Designing a minibinder against a Chloroflexota nuclease

The target is a nuclease from Chloroflexota: MLRHALVTLTLLVLVACGKSNVAPTPPMAYPSMPTDLPRAEMVRVVDGDTIQVRINGQLERVRLIGIDTPEAVDPRRPVECFGREASEHARQLLNVPYVRLEADPSQDSRDRFGRMLRYVWLEDGRMVNLEQLLGGYAFEYTFRVPYAYQAEFKAAERIAREDQVGLWAPETCGGENFPLE

The starting binder is: MRKMTEEDMKEALEFHLEWAEEMVAKGEDDIDEIIKVGLDILQTEAEEKGILFSYEEKKEVALKVEEALK

Predicted complex (target, then binder):
């Protein structure tokens, strides 16, 4: 009786300790990629929320709607906690020749710097914006008005926070956005 | 890729100053974003020309543009 109870308790503790680094599937349905989205050729990941693509021979900068990643590219400032990790995760996701770009009619097509405001989809149906949140690489960000996937993005951030993944883990950033020096 | 020359650095700084002053004149007040976007434009141009635009050179341009905008 004591030996079986101790073994059961030990197994439960070990299973619980083994889960901290895996982002769970969101409780809300993952959005489906729309059909017939324009294709863009990947050129470069600028940072965790900004990329460069080519469309019809023209270079375009794309700012990912609904997310804000920690600072990693401003040479005047220290890198922020998880900023390099967020940029690297974006590079891993975007190690592909092409992406699909979804505009949001509730948002301007371009920001004030001329960057395209888009959701970025992989051919396998993952949305890069949402993947950055689910992995704990970004904060949800609403600029002025709610965007189409705001509910899904807020849910993804909450799940990453509650599961303590990525920047939300106590051993990394504890959910804070701070300079590393 | 080749190293940036002093002439390349002068051109890069002049471009970024003009870009930044245009953004400020249009009423943009996010100086940090102005400077970062301008550096990314310069990075793109350097890559197209086969020029290495180093971290230290980016920092020099960024600090000079920041000072000029004060």
């Amino acid at each position: 009786m004591l030996r079986h109870a101790l073994v059961t308790l030990t197994l439960l503790v070990l299973v619980a300790c083994g889960k901290s680094n895996v982002a769970p599937t969101p409780p809300m349905a993952y959005p489906s990629m729309p059909t017939d989205l324009p294709r863009a050729e990947m050129v470069r990941v600028v940072d965790g929320d900004t990329i460069q693509v080519r469309i019809n021979g023209q270079l375009e900068r794309v700012r990912l709607i609904g997310i804000d990643t920690p600072e990693a590219v401003d040479p005047r400032r220290p890198v922020e906690c998880f900023g390099r990790e967020a940029s690297e995760h974006a590079r891993q996701l975007l190690n592909v020749p092409y992406v699909r770009l979804e505009a949001d009619p509730s948002q301007d097509s371009r920001d004030r710097f001329g960057r395209m405001l888009r959701y970025v989809w992989l051919e396998d149906g993952r949305m890069v914006n949402l993947e950055q949140l689910l992995g704990g690489y970004a904060f949800e960000y609403t600029f002025r008005v709610p965007y189409a996937y705001q509910a899904e993005f807020k849910a993804a951030e909450r799940i990453a926070r509650e599961d303590q993944v990525g920047l939300w883990a106590p051993e990394t950033c504890g959910g804070e956005n701070f300079p590393l020096e | 890729m080749r190293k940036m020359t002093e002439e390349d650095m002068k051109e890069a700084l002049e471009f970024h100053l003009e870009w930044a002053e245009e953004m400020v004149a249009k009423g943009e007040d996010d100086i940090d974003e102005i400077i970062k976007v301008g550096l990314d434009i310069l990075q793109t141009e350097a890559e197209e020309k086969g020029i290495l635009f180093s971290y230290e050179e980016k920092k020099e341009v960024a600090l000079k543009v920041e000072e000029a905008l004060k």

All structures and binding effects here come from computation, and none is an experimental finding.

1. Would the binder variant E28L/I34F/K58D/E66Q be preferred over the starting design? No, the start is predicted to bind far better. There, the binder's E28 and E66 form salt bridges with target R112 and R76, and its I34 rests against target F113. The variant has no reliable placement on the target, so contacts cannot tell us which change does the damage.

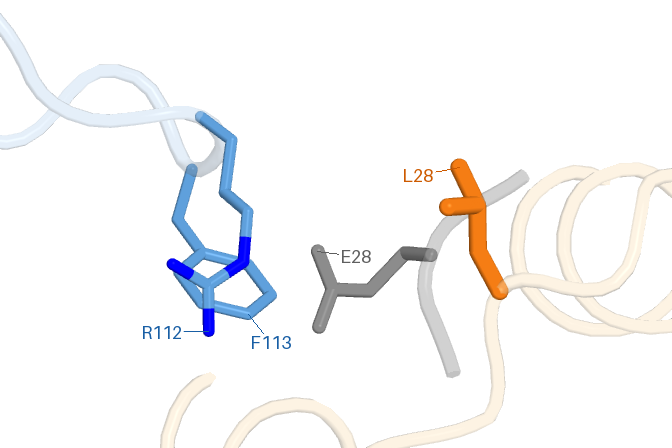
E28L is overlaid on the earlier pose beside target R112 and F113, with the old side chain gray, the new one orange and target residues blue. Here and below, any dashes link polar atoms that lie close in one sampled model; the text goes by what most predictions agree on, which may be fewer bonds.

2. Would E33R/K36H help or hurt the interaction? It is predicted to hurt badly. On the binder's second helix, E33 pairs with target R115 and K36 with target E71. The variant cannot be placed with confidence, but putting a positive charge opposite an arginine and replacing lysine with a mostly neutral histidine plausibly spoils both pairs.

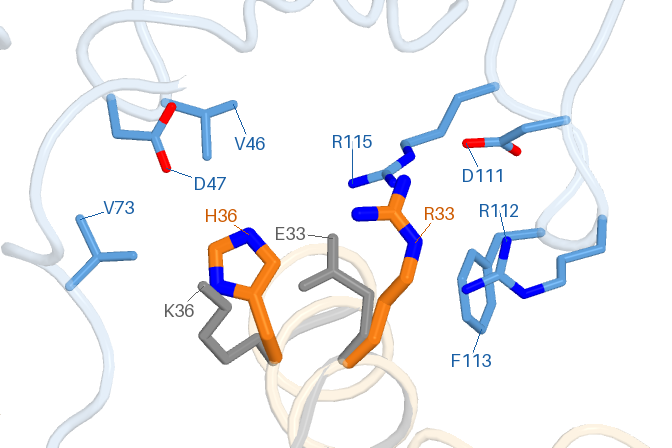
E33R/K36H is overlaid on the earlier pose near target V73, F113 and R115.

3. Does K36Y/Y55V/K58Y/E66D strengthen the binder's hold? No, modelled binding gets much weaker. The binder gives up the lysine that pairs with target E71 and the third-helix tyrosine that lies against target P75 and hydrogen-bonds to its backbone. Either loss could matter, though no dependable bound structure emerges.

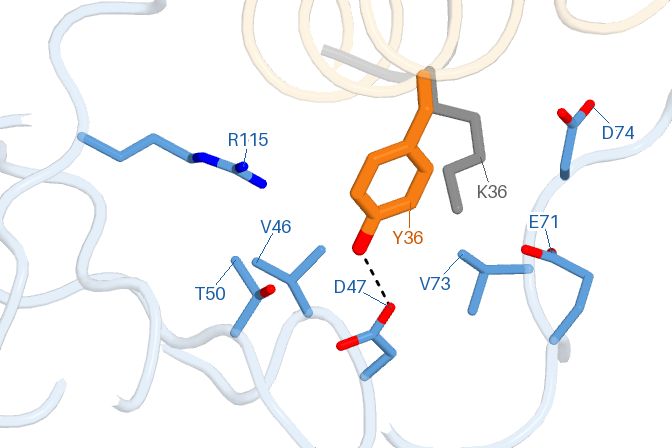
K36Y is shown with target E71, V73 and D74.

4. Would E28K/E66Q be a step backward? Yes, predicted binding worsens. In the binder's loop, K28 loses the glutamate's contacts with target R112 and F113, while on the third helix Q66 touches target R76 without a salt bridge. Binder D29 picks up a bridge to target R112, apparently too little compensation on this arginine-rich surface.

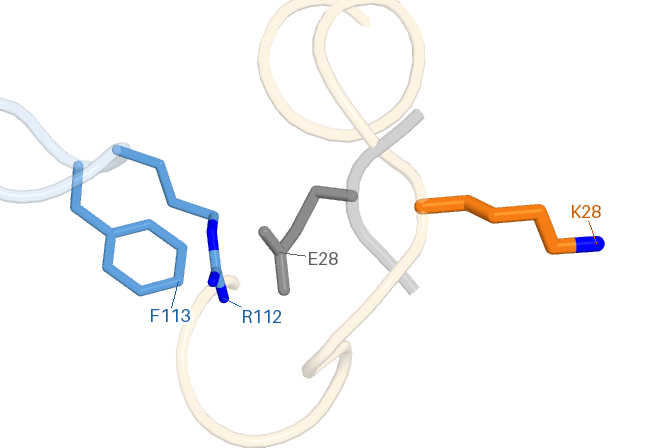
E28K is shown with target R112 and F113.

5. Would K36R/E66R be preferred over the current lead, still the starting design? No, the lead is expected to bind far better. Binder position 36 keeps its charge in a different shape, while position 66 turns positive where it faced target R76. Repulsion is a reasonable guess, with no trustworthy pose to check it against.

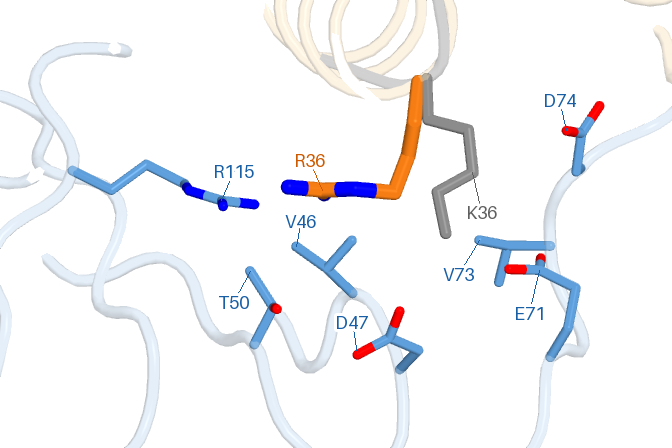
K36R is overlaid on the earlier pose near target E71, V73 and D74.

6. Would E28Q/L39Y/I41D/L63Q help or hurt? In the prediction it hurts greatly. The binder's L39 and L63 originally lie against target P75 and R76, and its I41 only grazes target R61. Making these hydrophobic positions more polar may disturb both the interface and the helical bundle, but the variant's placement is too uncertain to say.

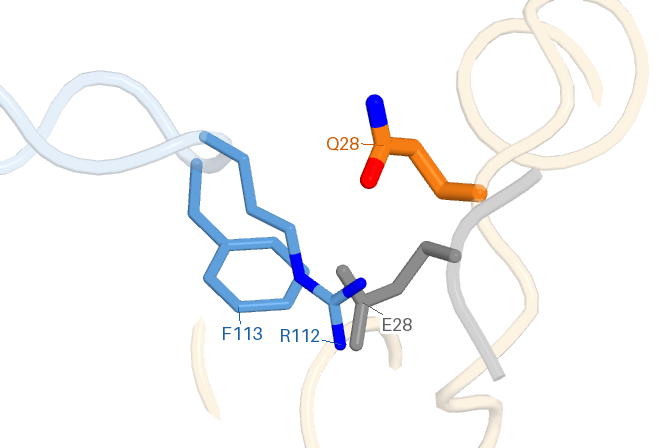
E28Q is shown with target R112 and F113.

7. Does E28V/A62G strengthen the hold on the target? Yes, predicted binding strengthens, and this becomes the current lead. Binder V28 still nestles against target R112 and F113, so the old salt bridge from this position is dispensable. Around target R76, binder G62 barely makes contact, E66 loses its packing and D32 gains a backbone hydrogen bond. The gain could come from the compact nonpolar valine or from this rearrangement.

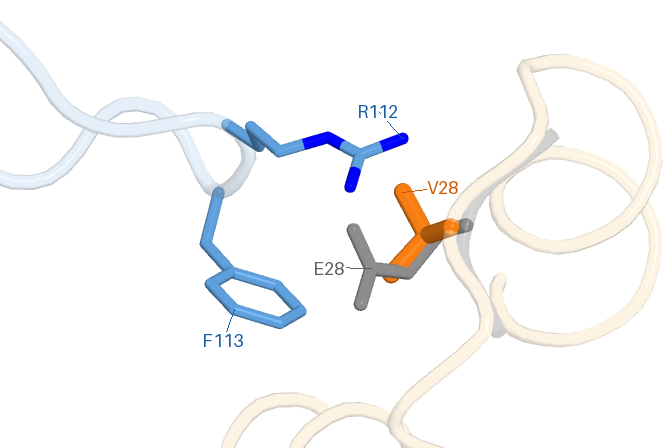
E28V is shown with target R112 and F113.

8. Would W19Y/I41L/E47D/V61I be a step backward? No, it is a predicted step forward, and all four changes join the current lead. The binder's shorter D47 keeps the salt bridge to target R44. Its Y19 and L41 only brush target F113 and R61, as their predecessors did, and its I61 makes no lasting contact. Binder D32 even loses its new hydrogen bond, so the contacts do not explain the gain.

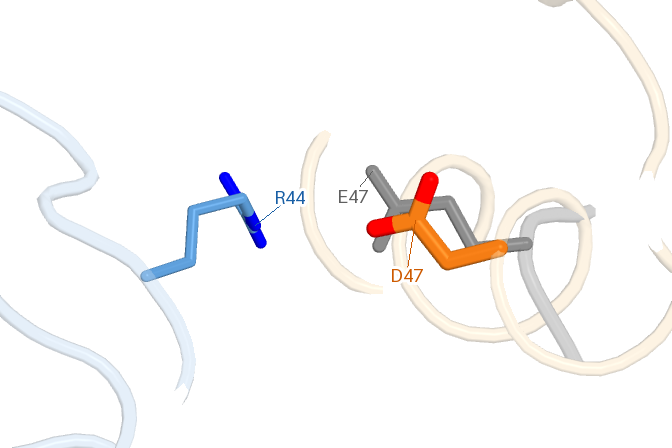
E47D is shown with target R44.

9. Would K36Y/D40E be preferred over the current lead? No, the lead binds far better in the model. Binder Y36 touches target V73 and D74 and hydrogen-bonds to the target's D47, but the bridge to target E71 is gone. Binder E40 keeps the bridge to target R44 while losing the bridge and backbone hydrogen bond to target R61. Bridges to target R112 and R77 also vanish, and the new contacts seem a poor trade for these charge pairs.

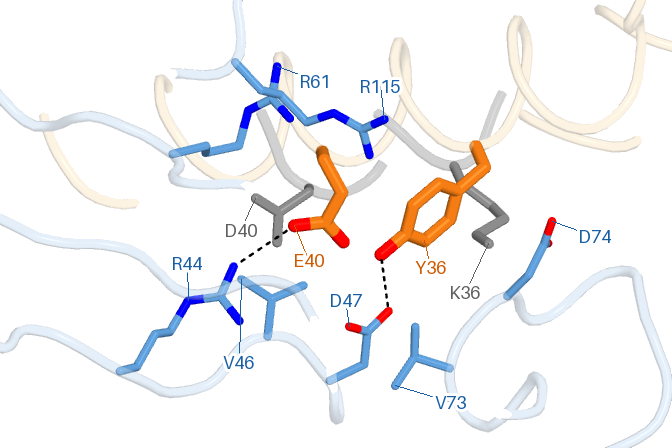
K36Y/D40E is shown with target R44, D47, R61, V73 and D74.

10. Would E21R/Y55W help or hurt? It is predicted to help, and both changes enter the current lead. Binder W55 gives up tyrosine's hydrogen bond to the backbone of target P75, but its larger ring spreads across target V73, D74 and P75. That broader packing is the likelier cause, since R21 on the binder's first helix has no steady contact, although neither change is tested alone.

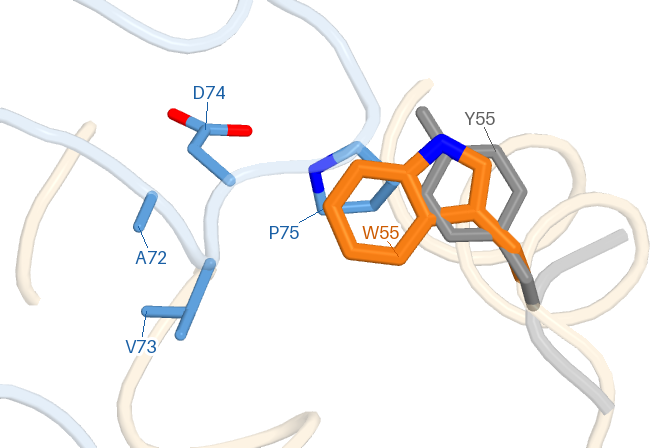
Y55W is shown with target A72, V73, D74 and P75.

11. Does L41D/L63P strengthen the binder's hold? No, computed binding gets much weaker. Binder D41 gains a hydrogen bond to target Q52 and a salt bridge to target R61, but binder P63 leaves target R76, and binder D32 loses its bridge to target R77. Proline may distort the third helix, and aspartate may suit the bundle poorly, outweighing the attractive new contacts.

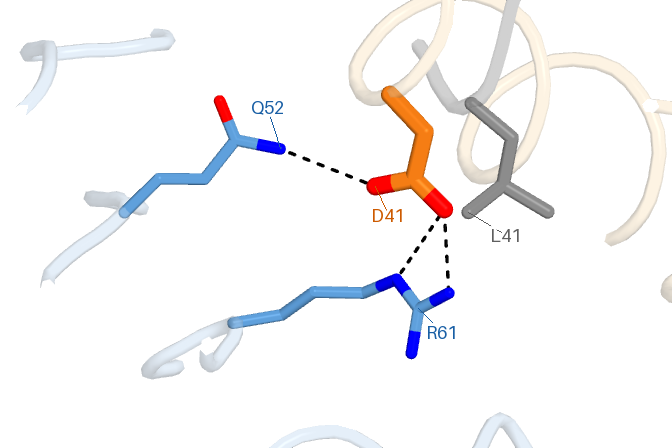
L41D is shown with target Q52 and R61.

12. Would E33D/K58R be a step backward? Yes, binding is expected to worsen. Binder D33 still touches target F113 but no longer pairs with target R115, and binder K36 loses its packing against target E71. Binder R58 meets target P75 just as lysine did, which points to the acid's shorter reach as the likelier problem.

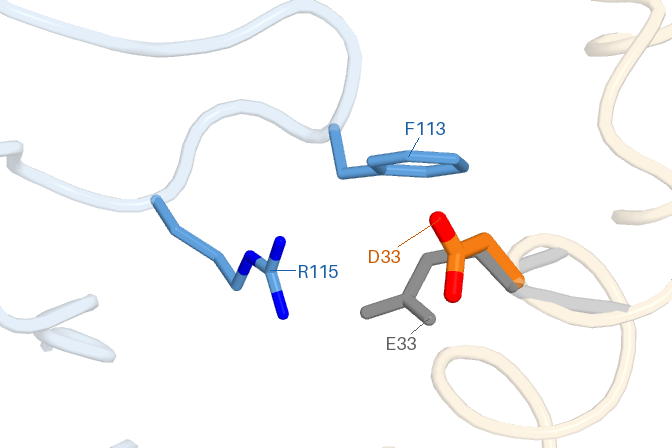
E33D is shown with target F113 and R115.

13. Would I34V/T44D be preferred over the current lead? No, the lead is predicted to bind better. Binder T44 hydrogen-bonds to target Q52 and R61; its replacement keeps the first bond and forms salt bridges with target R44 and R61. Binder V34 stays against target F113. These contacts do not explain the loss, though valine's smaller bulk or the cost of stripping water from aspartate might.

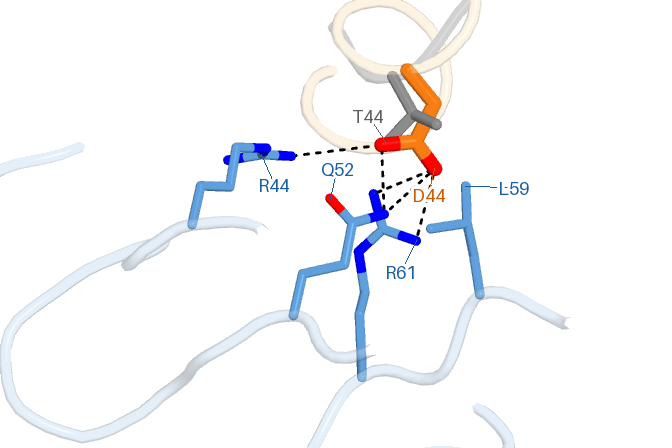
T44D is shown with target R44, Q52, L59 and R61.

14. Would D40E/E66T help or hurt? It hurts predicted binding severely. Binder E40 bridges to target R61 but loses the backbone hydrogen bond there and the bridge to target R44. Binder T66 offers target R76 a hydrogen bond in place of a salt bridge and packing. As in step 9, glutamate at binder position 40 pairs with only one of its arginines, suggesting that aspartate's length fits better.

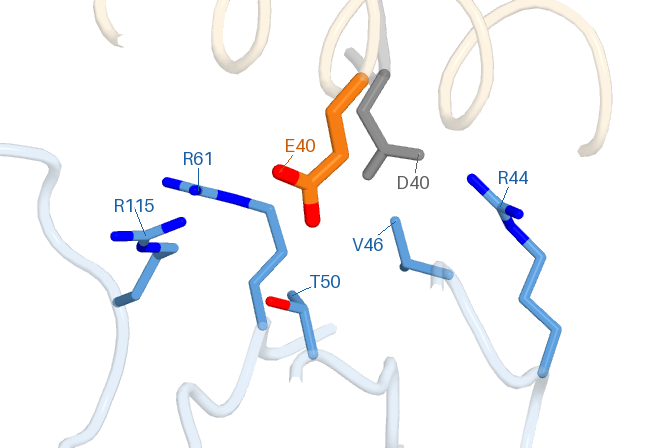
D40E is shown with target R44, V46 and R61.

15. Does D30N/I35L/K36F/W55F strengthen the hold on the target? No, modelled binding becomes far weaker. Binder F36 lies against target V46, V73 and D74 but cannot pair with target E71, and binder F55 reaches only target P75. Binder L35 preserves contact with target R76, while binder N30 loses only a glancing touch. The missing charge pair and smaller ring at position 55 are the likeliest costs.

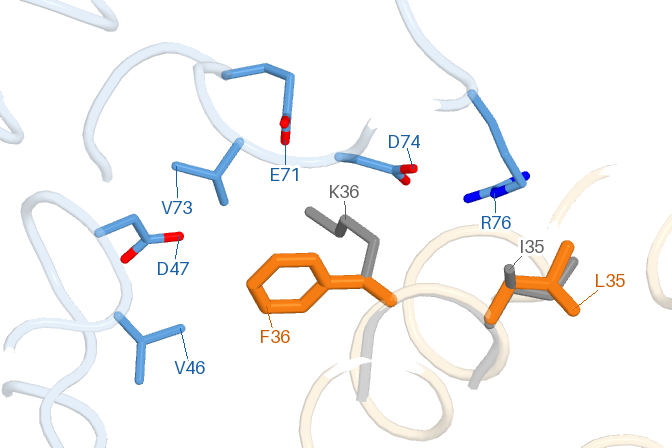
I35L/K36F is shown with target V46, E71, V73, D74 and R76.

The best design overall comes from step 10, carries W19Y/E21R/E28V/I41L/E47D/Y55W/V61I/A62G, and is predicted to bind far better than the start: MRKMTEEDMKEALEFHLEYAREMVAKGVDDIDEIIKVGLDLLQTEADEKGILFSWEEKKEIGLKVEEALK

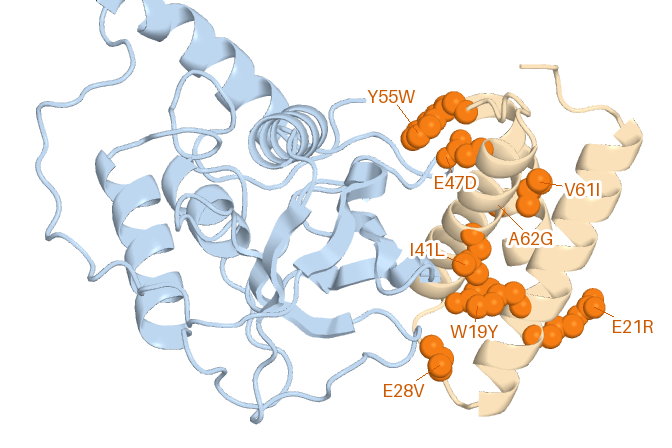
The final complex shows the target in pale blue and the binder in pale orange, with side chains that differ from the start as orange spheres.

What, then, does this target want from a binder? The predictions favor acids of the right length facing its arginines. On the binder's second helix, D32 pairs with target R76 and R77, E33 with target R115, D40 with target R44 and R61, and D47 with target R44. Binder D29 and E66 add bridges to target R112 and R76. Among these acids, the predictions favor keeping binder K36 opposite target E71 and the neutral binder T44 beside target Q52 and R61.

They also favor nonpolar cover for two target loops. Binder M23, V28, I34 and V37 gather around target F113. Binder W55 spans target V73 to P75, with binder L39, K58 and K59 also against that proline and binder I35 and L63 against target R76.

The predictions discourage replacing the binder's K36 or E66, shortening its E33, lengthening its D40, shrinking its ring at 55, or placing aspartate at 41 or proline at 63. Each of these changes comes with others, so each warning is an inference.